# Varying a minibinder against Pseudomonas acetolactate synthase

The starting design was a helical minibinder of 93 residues, set against acetolactate synthase from Pseudomonas. The structures and binding effects described here were all computed, and none was measured in a laboratory.

The target sequence, which may be one domain of the protein: MRYLIRAEIDADILCRLLNQFALQGHVPAEVESSRREDWLDIALRVNTLPRYRAEVIAQRMRGMVSVCSVDLHVQGAETVLSAT

The starting binder: SLPRAVTSMMRNLIFLHDRAAERAAKKAGVKDGVSLLKFSDESKAFLRNLLALAESLIREAEEEGEAEVNEDVIQLKEAKAEFRAKYEKVINN

Predicted structure:
Amino acid sequence: MRYLIRAEIDADILCRLLNQFALQGHVPAEVESSRREDWLDIALRVNTLPRYRAEVIAQRMRGMVSVCSVDLHVQGAETVLSAT
Amino acid sequence: SLPRAVTSMMRNLIFLHDRAAERAAKKAGVKDGVSLLKFSDESKAFLRNLLALAESLIREAEEEGEAEVNEDVIQLKEAKAEFRAKYEKVINN
Repeated sequence: MRYLIRAEIDADILCRLLNQFALQGHVPAEVESSRREDWLDIALRVNTLPRYRAEVIAQRMRGMVSVCSVDLHVQGAETVLSAT
Repeated sequence: SLPRAVTSMMRNLIFLHDRAAERAAKKAGVKDGVSLLKFSDESKAFLRNLLALAESLIREAEEEGEAEVNEDVIQLKEAKAEFRAKYEKVINN
């Protein structure tokens, strides 16, 4: 699962996003962040959550102050590529 | 691995906070923006816990004799040193 998050530039935002997983005992496998002129783009890759729980966390993030958007993606297309 | 994940978190926190400090410094018209950042108690606790986790992982790897050969642990040591230097004052306030 991969979260694509757009947020305001704020000292607390990454800590609060990461706390969403810590409450469930999970640590993201990868964190990537980049700055745009007026916002932050944050990518979190999480391999340890079932899809249902990952969706619940995405909805919690969407309700957070300073979070503009959250897109949750199934990482890769490994099962779709079984034709090889 | 957990050491690689903690390294990634530490380095991205440093990156994000540097960007926030640059924005704060520009808005305030000063050079040094890192000291202008205001961290909530929740964020300070998270930073403390992350540092403690990194220290624990390094200690565990040293006890197993892996700390000097495991690349993920080597990178974690480097990230932890930078993280600690950056946040020591924040964590202790």

The binder's first helix ran along the target's strand from Ala29 to Arg35 and leaned on the target's Leu14 and Leu18. A loop covered the target's Ala11, and the second helix lay against the target's helix around Cys15. Below, residues belong to the binder unless marked as the target's. Each variant was compared with the template, meaning the best design up to that point.

## His17 to Leu

The first variant had leucine in place of His17, which rested on the target's Ala11 and hydrogen-bonded to its backbone. Predicted binding was weaker, and no reliable bound arrangement emerged. Leucine's side chain cannot make that hydrogen bond, which may have mattered in this design.

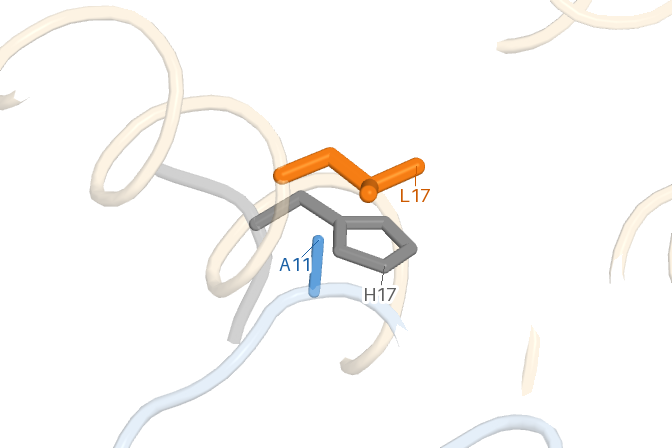
Leucine in place of His17 near the target's Ala11, with the old side chain gray, the new one orange and the target blue. Here and below, any dashes link polar atoms that lie close in one sampled model; the text goes by what most predictions agree on, which may be fewer bonds.

## Ser8 to Thr, Phe15 to Ser, His17 to Asp, Phe46 to Gln

Threonine replaced Ser8, which bonded to the target's Val31 backbone, and serine replaced Phe15, which lay on the target's Ser33 and Ser34. Aspartate replaced His17 beside the target's Ala11, and glutamine replaced Phe46 over the target's Cys15 and Leu18.

Predicted affinity decreased, and the binder could not be placed with confidence. Losing two aromatic rings plausibly cost packing, though no single mutation can be blamed.

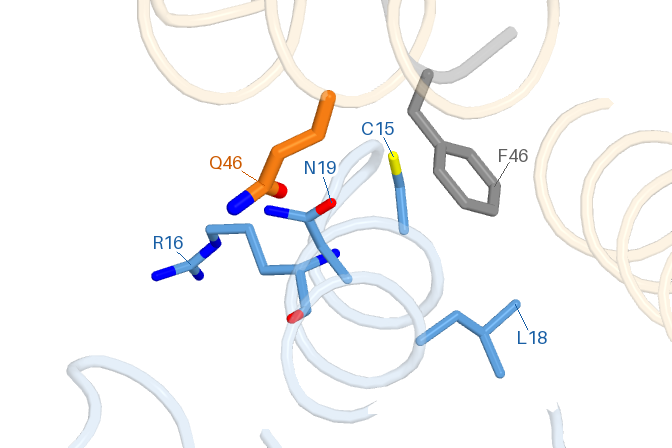
Glutamine in place of Phe46, with the target's Cys15, Arg16, Leu18 and Asn19.

## Phe39 to Gly, Phe46 to His

This variant put glycine in place of Phe39, which touched the target's Ala11, and histidine in place of Phe46, on the target's Cys15 and Leu18. It was expected to be a weaker binder, and its position on the target was uncertain. Both mutations reduce nonpolar surface, and glycine may also have loosened the loop.

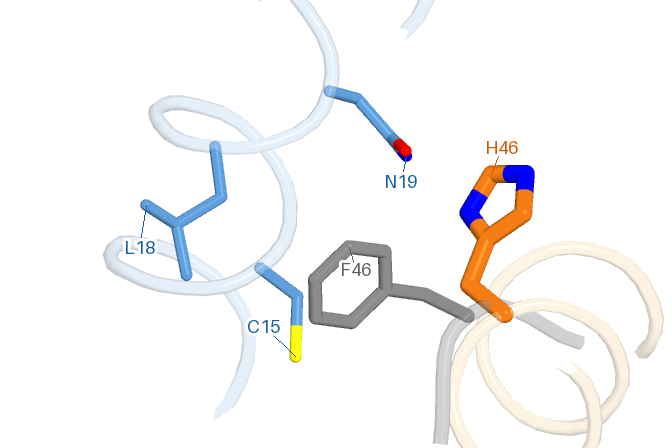
Histidine in place of Phe46, overlaid on the template's pose beside the target's Cys15, Leu18 and Asn19.

## Asn12 to Gln, Arg19 to Glu

Glutamine took the place of Asn12, which hydrogen-bonded to the target's Val31 and Ser33. Glutamate replaced Arg19, which lay against the target's Arg35. Predicted binding was far stronger, and this variant became the template.

Glu19 formed a salt bridge with the target's Arg35, while Gln12 kept the bonds to the target's Ser33 but lost the one to its Val31. Nearby, Leu16 and Ala20 met the target's Ala11 as His17 left it. Turning charge repulsion into attraction is the likeliest explanation, although the two mutations were not separated.

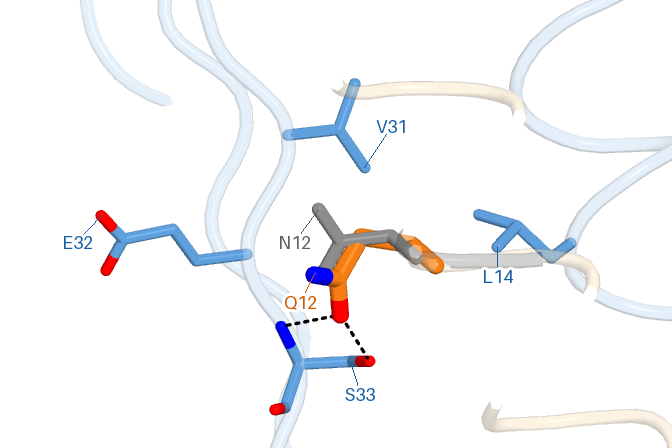
Glutamine in place of Asn12, with the target's Leu14, Val31, Glu32 and Ser33.

## Leu16 to Lys, Ser40 to Asn

Lysine replaced Leu16, which nestled among the target's Asp10, Ala11, Leu14 and Leu40. Asparagine replaced Ser40, which by then only grazed the target's Asp12. Predicted affinity decreased sharply, leaving no dependable picture of the complex. Burying a charge against two leucines was probably costly, though Asn40 may have contributed.

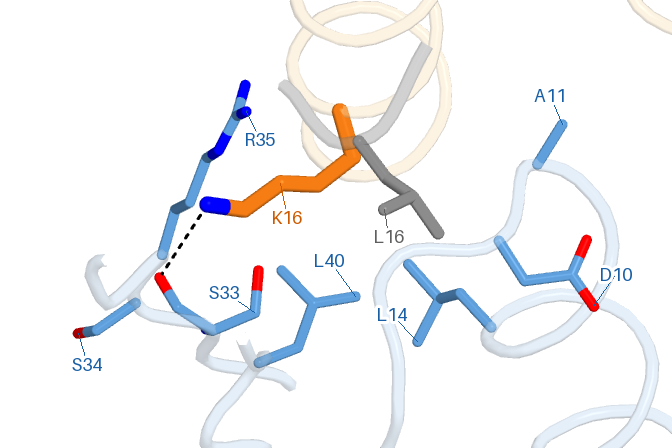
Lysine in place of Leu16, among target residues including Asp10, Ala11, Leu14 and Leu40.

## Ala20 to Leu, Phe39 to Met, Leu47 to Glu, Asp72 to Asn

Leucine replaced Ala20 and methionine replaced Phe39, both neighbors of the target's Ala11. Glutamate replaced Leu47, on the target's Cys15, and asparagine replaced Asp72, which had no lasting target contact. Together they were predicted to impair binding.

Leu20 reached the target's Ile9 and Asp10, but Met39 only skimmed the surface. Leu16 lost the target's Ala11 and Leu14, and Glu22 lost its salt bridge to the target's Arg35. The bulkier Leu20 may have shifted the helix, while Glu47 brought charge to a nonpolar contact.

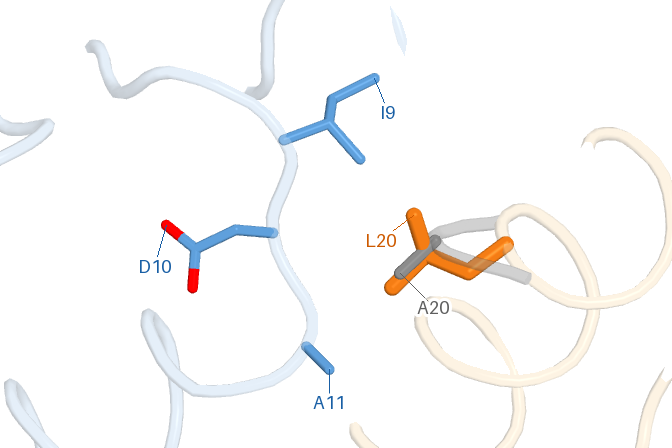
Leucine in place of Ala20, with the target's Ile9, Asp10 and Ala11.

## Leu2 to Gln, Glu19 to Lys

Next came glutamine in place of Leu2, which touched the target's Val27, and lysine in place of Glu19, the partner of the target's Arg35. Predicted binding was weaker. Gln2 made no stable contact, and Lys19 lay against that arginine without a salt bridge. Restoring like charges and losing a nonpolar contact could each have hurt.

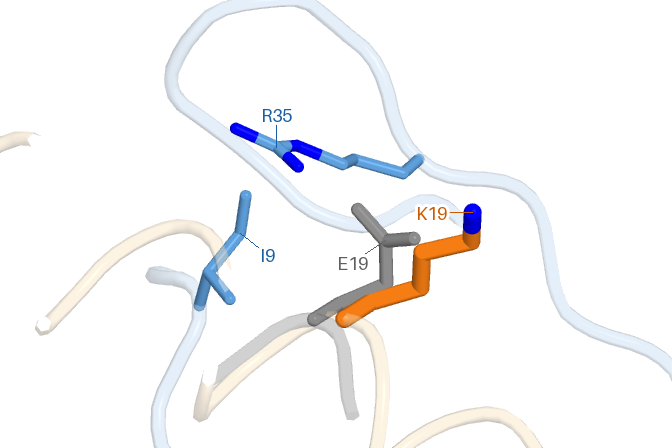
Lysine in place of Glu19, with the target's Ile9 and Arg35.

## Phe39 to Tyr

The only mutation here was tyrosine in place of Phe39, on the target's Ala11. Predicted affinity was essentially unchanged, so the template kept phenylalanine. Tyr39 held that contact and also reached the target's Asp12 and Cys15. Either ring seemed to serve, and the extra contacts brought no evident benefit.

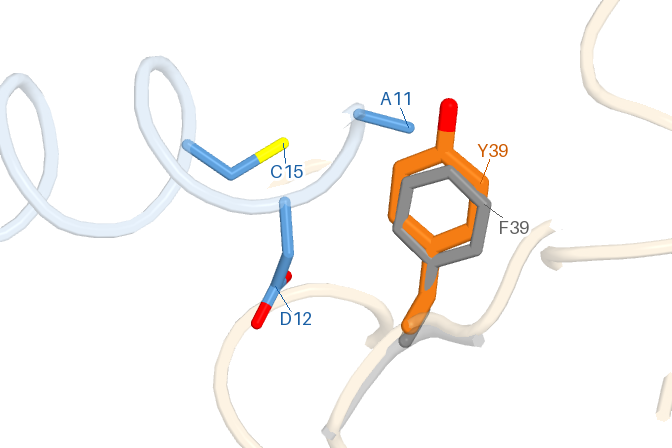
Tyrosine in place of Phe39, with the target's Ala11, Asp12 and Cys15.

## Glu19 to Gln, Arg23 to Ser, Lys31 to Ala, Ile91 to Val

Glutamine replaced Glu19, which paired with the target's Arg35, and serine replaced Arg23, which rested on the target's Ile9. Alanine replaced Lys31 and valine replaced Ile91, neither in steady contact with the target. Predicted affinity increased, and all four entered the template.

Gln19 traded the salt bridge for a hydrogen bond, and Ser23 merely brushed the target's Ile9 and Arg35. These contacts do not readily explain the gain. Removing Arg23's positive charge from near the target's arginine is one possibility.

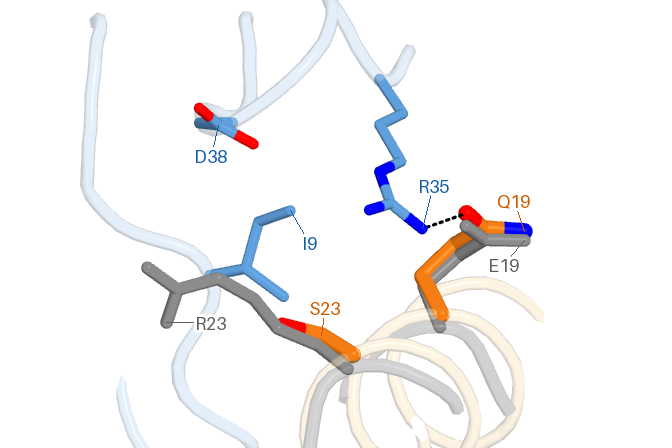
Glutamine in place of Glu19 and serine in place of Arg23, with the target's Ile9, Arg35 and Asp38.

## Ala5 to Tyr, Met9 to Ile

Tyrosine went in place of Ala5, which faced the target's Ala29, and isoleucine in place of Met9, which spanned the target's Leu18 and Val27. The pair was predicted to impair binding.

Tyr5 gained packing and a hydrogen bond to the target's Pro28 backbone, and Ile9 touched the target's Leu18 and Val31. However, Leu2 came off the target's Val27, and Ser8 lost its bond to the strand. The new shapes may have kept this end of the helix from seating closely.

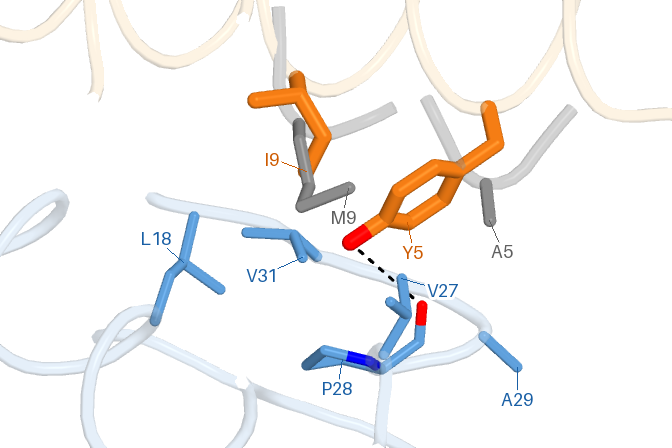
Tyrosine in place of Ala5 and isoleucine in place of Met9, with the target's Leu18, Val27, Pro28, Ala29 and Val31.

## Phe39 to Val, Phe46 to Tyr

Valine replaced Phe39, on the target's Ala11, and tyrosine replaced Phe46, which now covered the target's Cys15, Leu18, Asn19 and Ala22. The result was expected to be a weaker binder. Val39 scarcely reached the target, and Tyr46 lacked the contact with the target's Ala22. Poorer packing at either site could account for it.

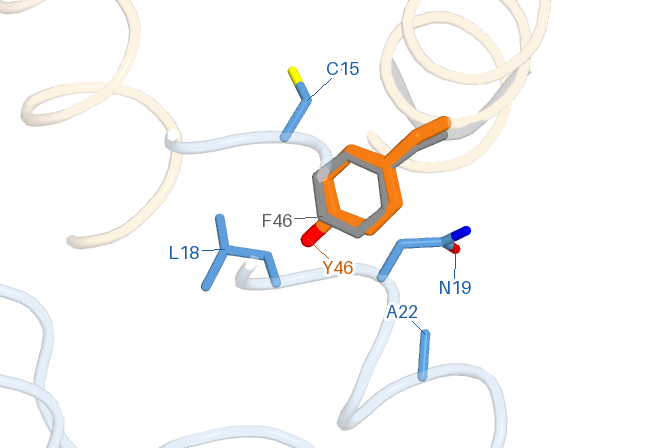
Tyrosine in place of Phe46, with the target's Cys15, Leu18, Asn19 and Ala22.

## Phe15 to Asp, Ser43 to Pro

Aspartate replaced Phe15, on the target's Ser33 and Ser34. Proline replaced Ser43, which hydrogen-bonded to the target's Asp12 and touched its Cys15. Predicted affinity decreased.

Asp15 hardly met the strand. Pro43 touched both of serine's partners but had no hydroxyl to offer, and Ser40 also lost a bond to the target's Asp12. Lost packing, lost hydrogen bonds and proline's tendency to strain helices are all plausible causes.

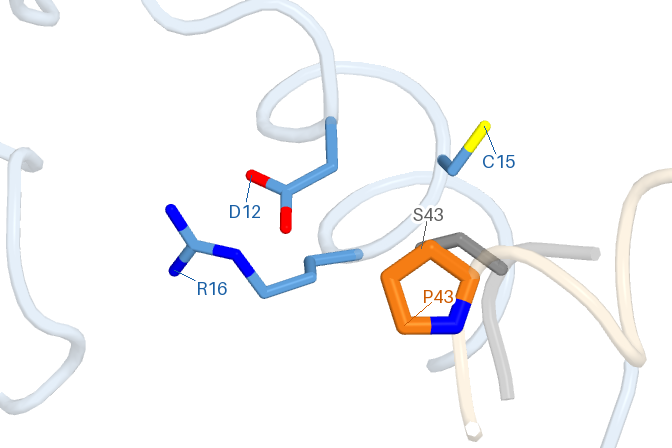
Proline in place of Ser43, with the target's Asp12, Cys15 and Arg16.

## Gln12 to Asn, Gln19 to Glu

This variant had asparagine in place of Gln12, which bonded to the target's Ser33, and glutamate in place of Gln19, which bonded to the target's Arg35. Predicted binding was stronger, and both were carried forward.

Asn12 again engaged the backbone of both the target's Val31 and its Ser33, and Glu19 restored the salt bridge. Either could have helped. This also suggests that the earlier large gain owed more to replacing Arg19 than to lengthening residue 12.

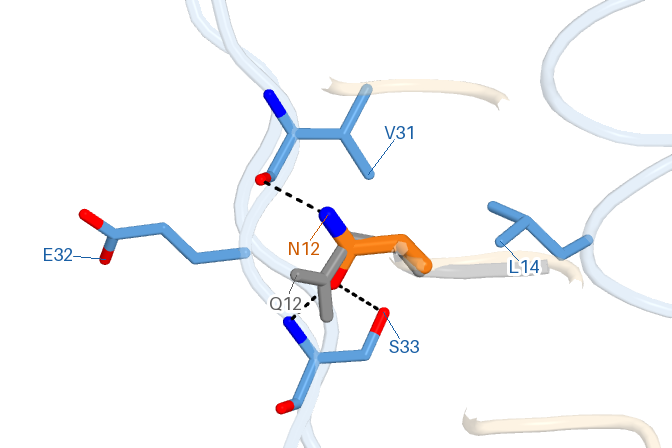
Asparagine in place of Gln12, with the target's Leu14, Val31, Glu32 and Ser33.

## Leu16 to Val

Valine was tried in place of Leu16, which sat against the target's Leu14 and Leu40. This mutation alone was predicted to improve binding, and it joined the template. Val16 kept both contacts, while Leu13 gained the target's Cys15 and Ala20 the target's Asp10. A smaller nonpolar side chain probably let the helix settle closer.

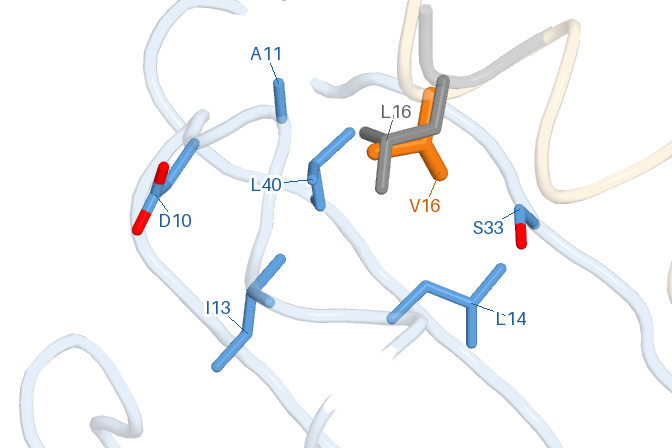
Valine in place of Leu16, among target residues including Ala11, Leu14 and Leu40.

## Phe15 to Asp, Leu37 to Ala

Aspartate again replaced Phe15, on the target's Ser33 and Ser34, this time with alanine in place of Leu37, on the target's Ala11. Predicted binding was much weaker.

Asp15 made only glancing contact, Ala37 made none that lasted, and Glu22 lost its salt bridge to the target's Arg35. Removing large nonpolar side chains from two separate spots likely left the binder poorly supported.

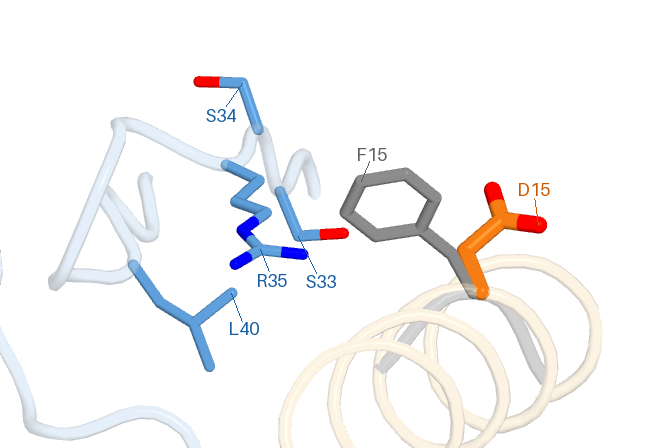
Aspartate in place of Phe15, with the target's Ser33, Ser34, Arg35 and Leu40.

## Ser8 to Gln, Val16 to Leu, Glu19 to Gln, Leu37 to Ile

Glutamines replaced Ser8 and Glu19, partners of the target's Val31 backbone and Arg35 respectively. Leucine replaced Val16, on the target's Leu14 and Leu40, and isoleucine replaced Leu37, on the target's Ala11. Predicted affinity decreased greatly.

Each new residue kept the old partners, though the salt bridge at position 19 became a hydrogen bond. Elsewhere, Ala5, Asn12 and Leu13 all lost some packing, suggesting that the longer side chains at 8 and 16 propped the helix away from the target.

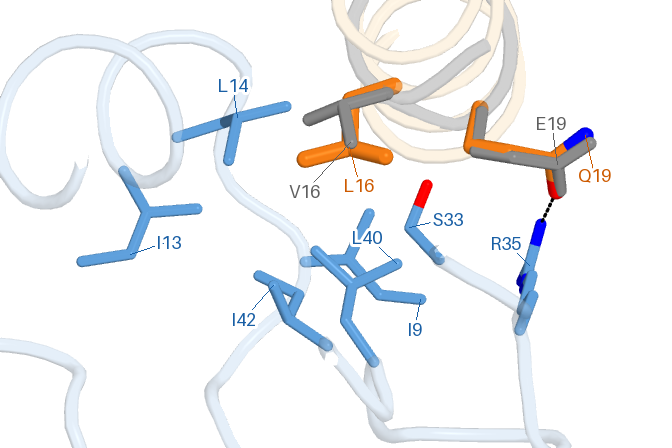
Leucine in place of Val16 and glutamine in place of Glu19, among target residues including Leu14, Arg35 and Leu40.

## The resulting design

The best design was the template that introduced valine in place of Leu16. It also carried glutamate in place of Arg19, serine in place of Arg23, alanine in place of Lys31 and valine in place of Ile91. Its modelled interface was confident, and its predicted binding was far stronger than the starting design's.

Its sequence: SLPRAVTSMMRNLIFVHDEAAESAAKKAGVADGVSLLKFSDESKAFLRNLLALAESLIREAEEEGEAEVNEDVIQLKEAKAEFRAKYEKVVNN

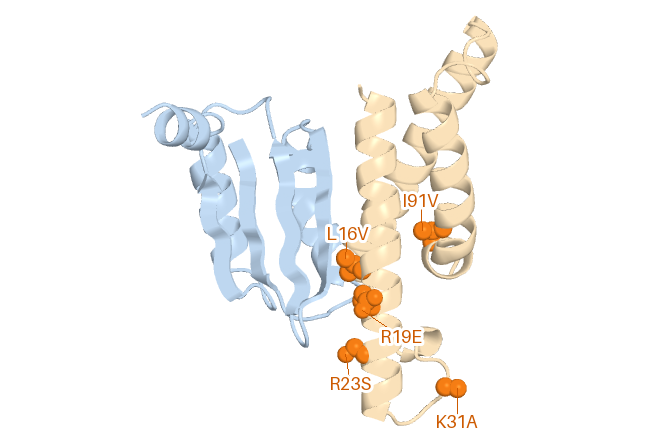
The whole final complex, with the target pale blue, the binder pale orange and the side chains that differ from the start as orange spheres.

## What this target wants from a binder

The predictions favored a first helix seated closely along the target's strand, with Ser8 and Asn12 bonding to its backbone and compact residues at 5 and 20. Position 16 did best with a modest nonpolar side chain against the target's Leu14 and Leu40, and valine there was the only gain traced to a single mutation. Near the target's Arg35, the favored design had glutamates at 19 and 22 and no positive charge at 23.

Around that core, the predictions favored nonpolar packing from Leu2, Met9, Leu13, Phe15, Leu37, Phe46 and Leu47, either phenylalanine or tyrosine at 39, and Ser43 bonding to the target's Asp12. Most of that evidence came from grouped mutations or from contacts alone.

Variants fared worse in the predictions when they put positive charge at 16 or 19, stripped away aromatic rings, or added bulk beneath the first helix. A larger side chain could gain contacts of its own while its neighbors lost theirs.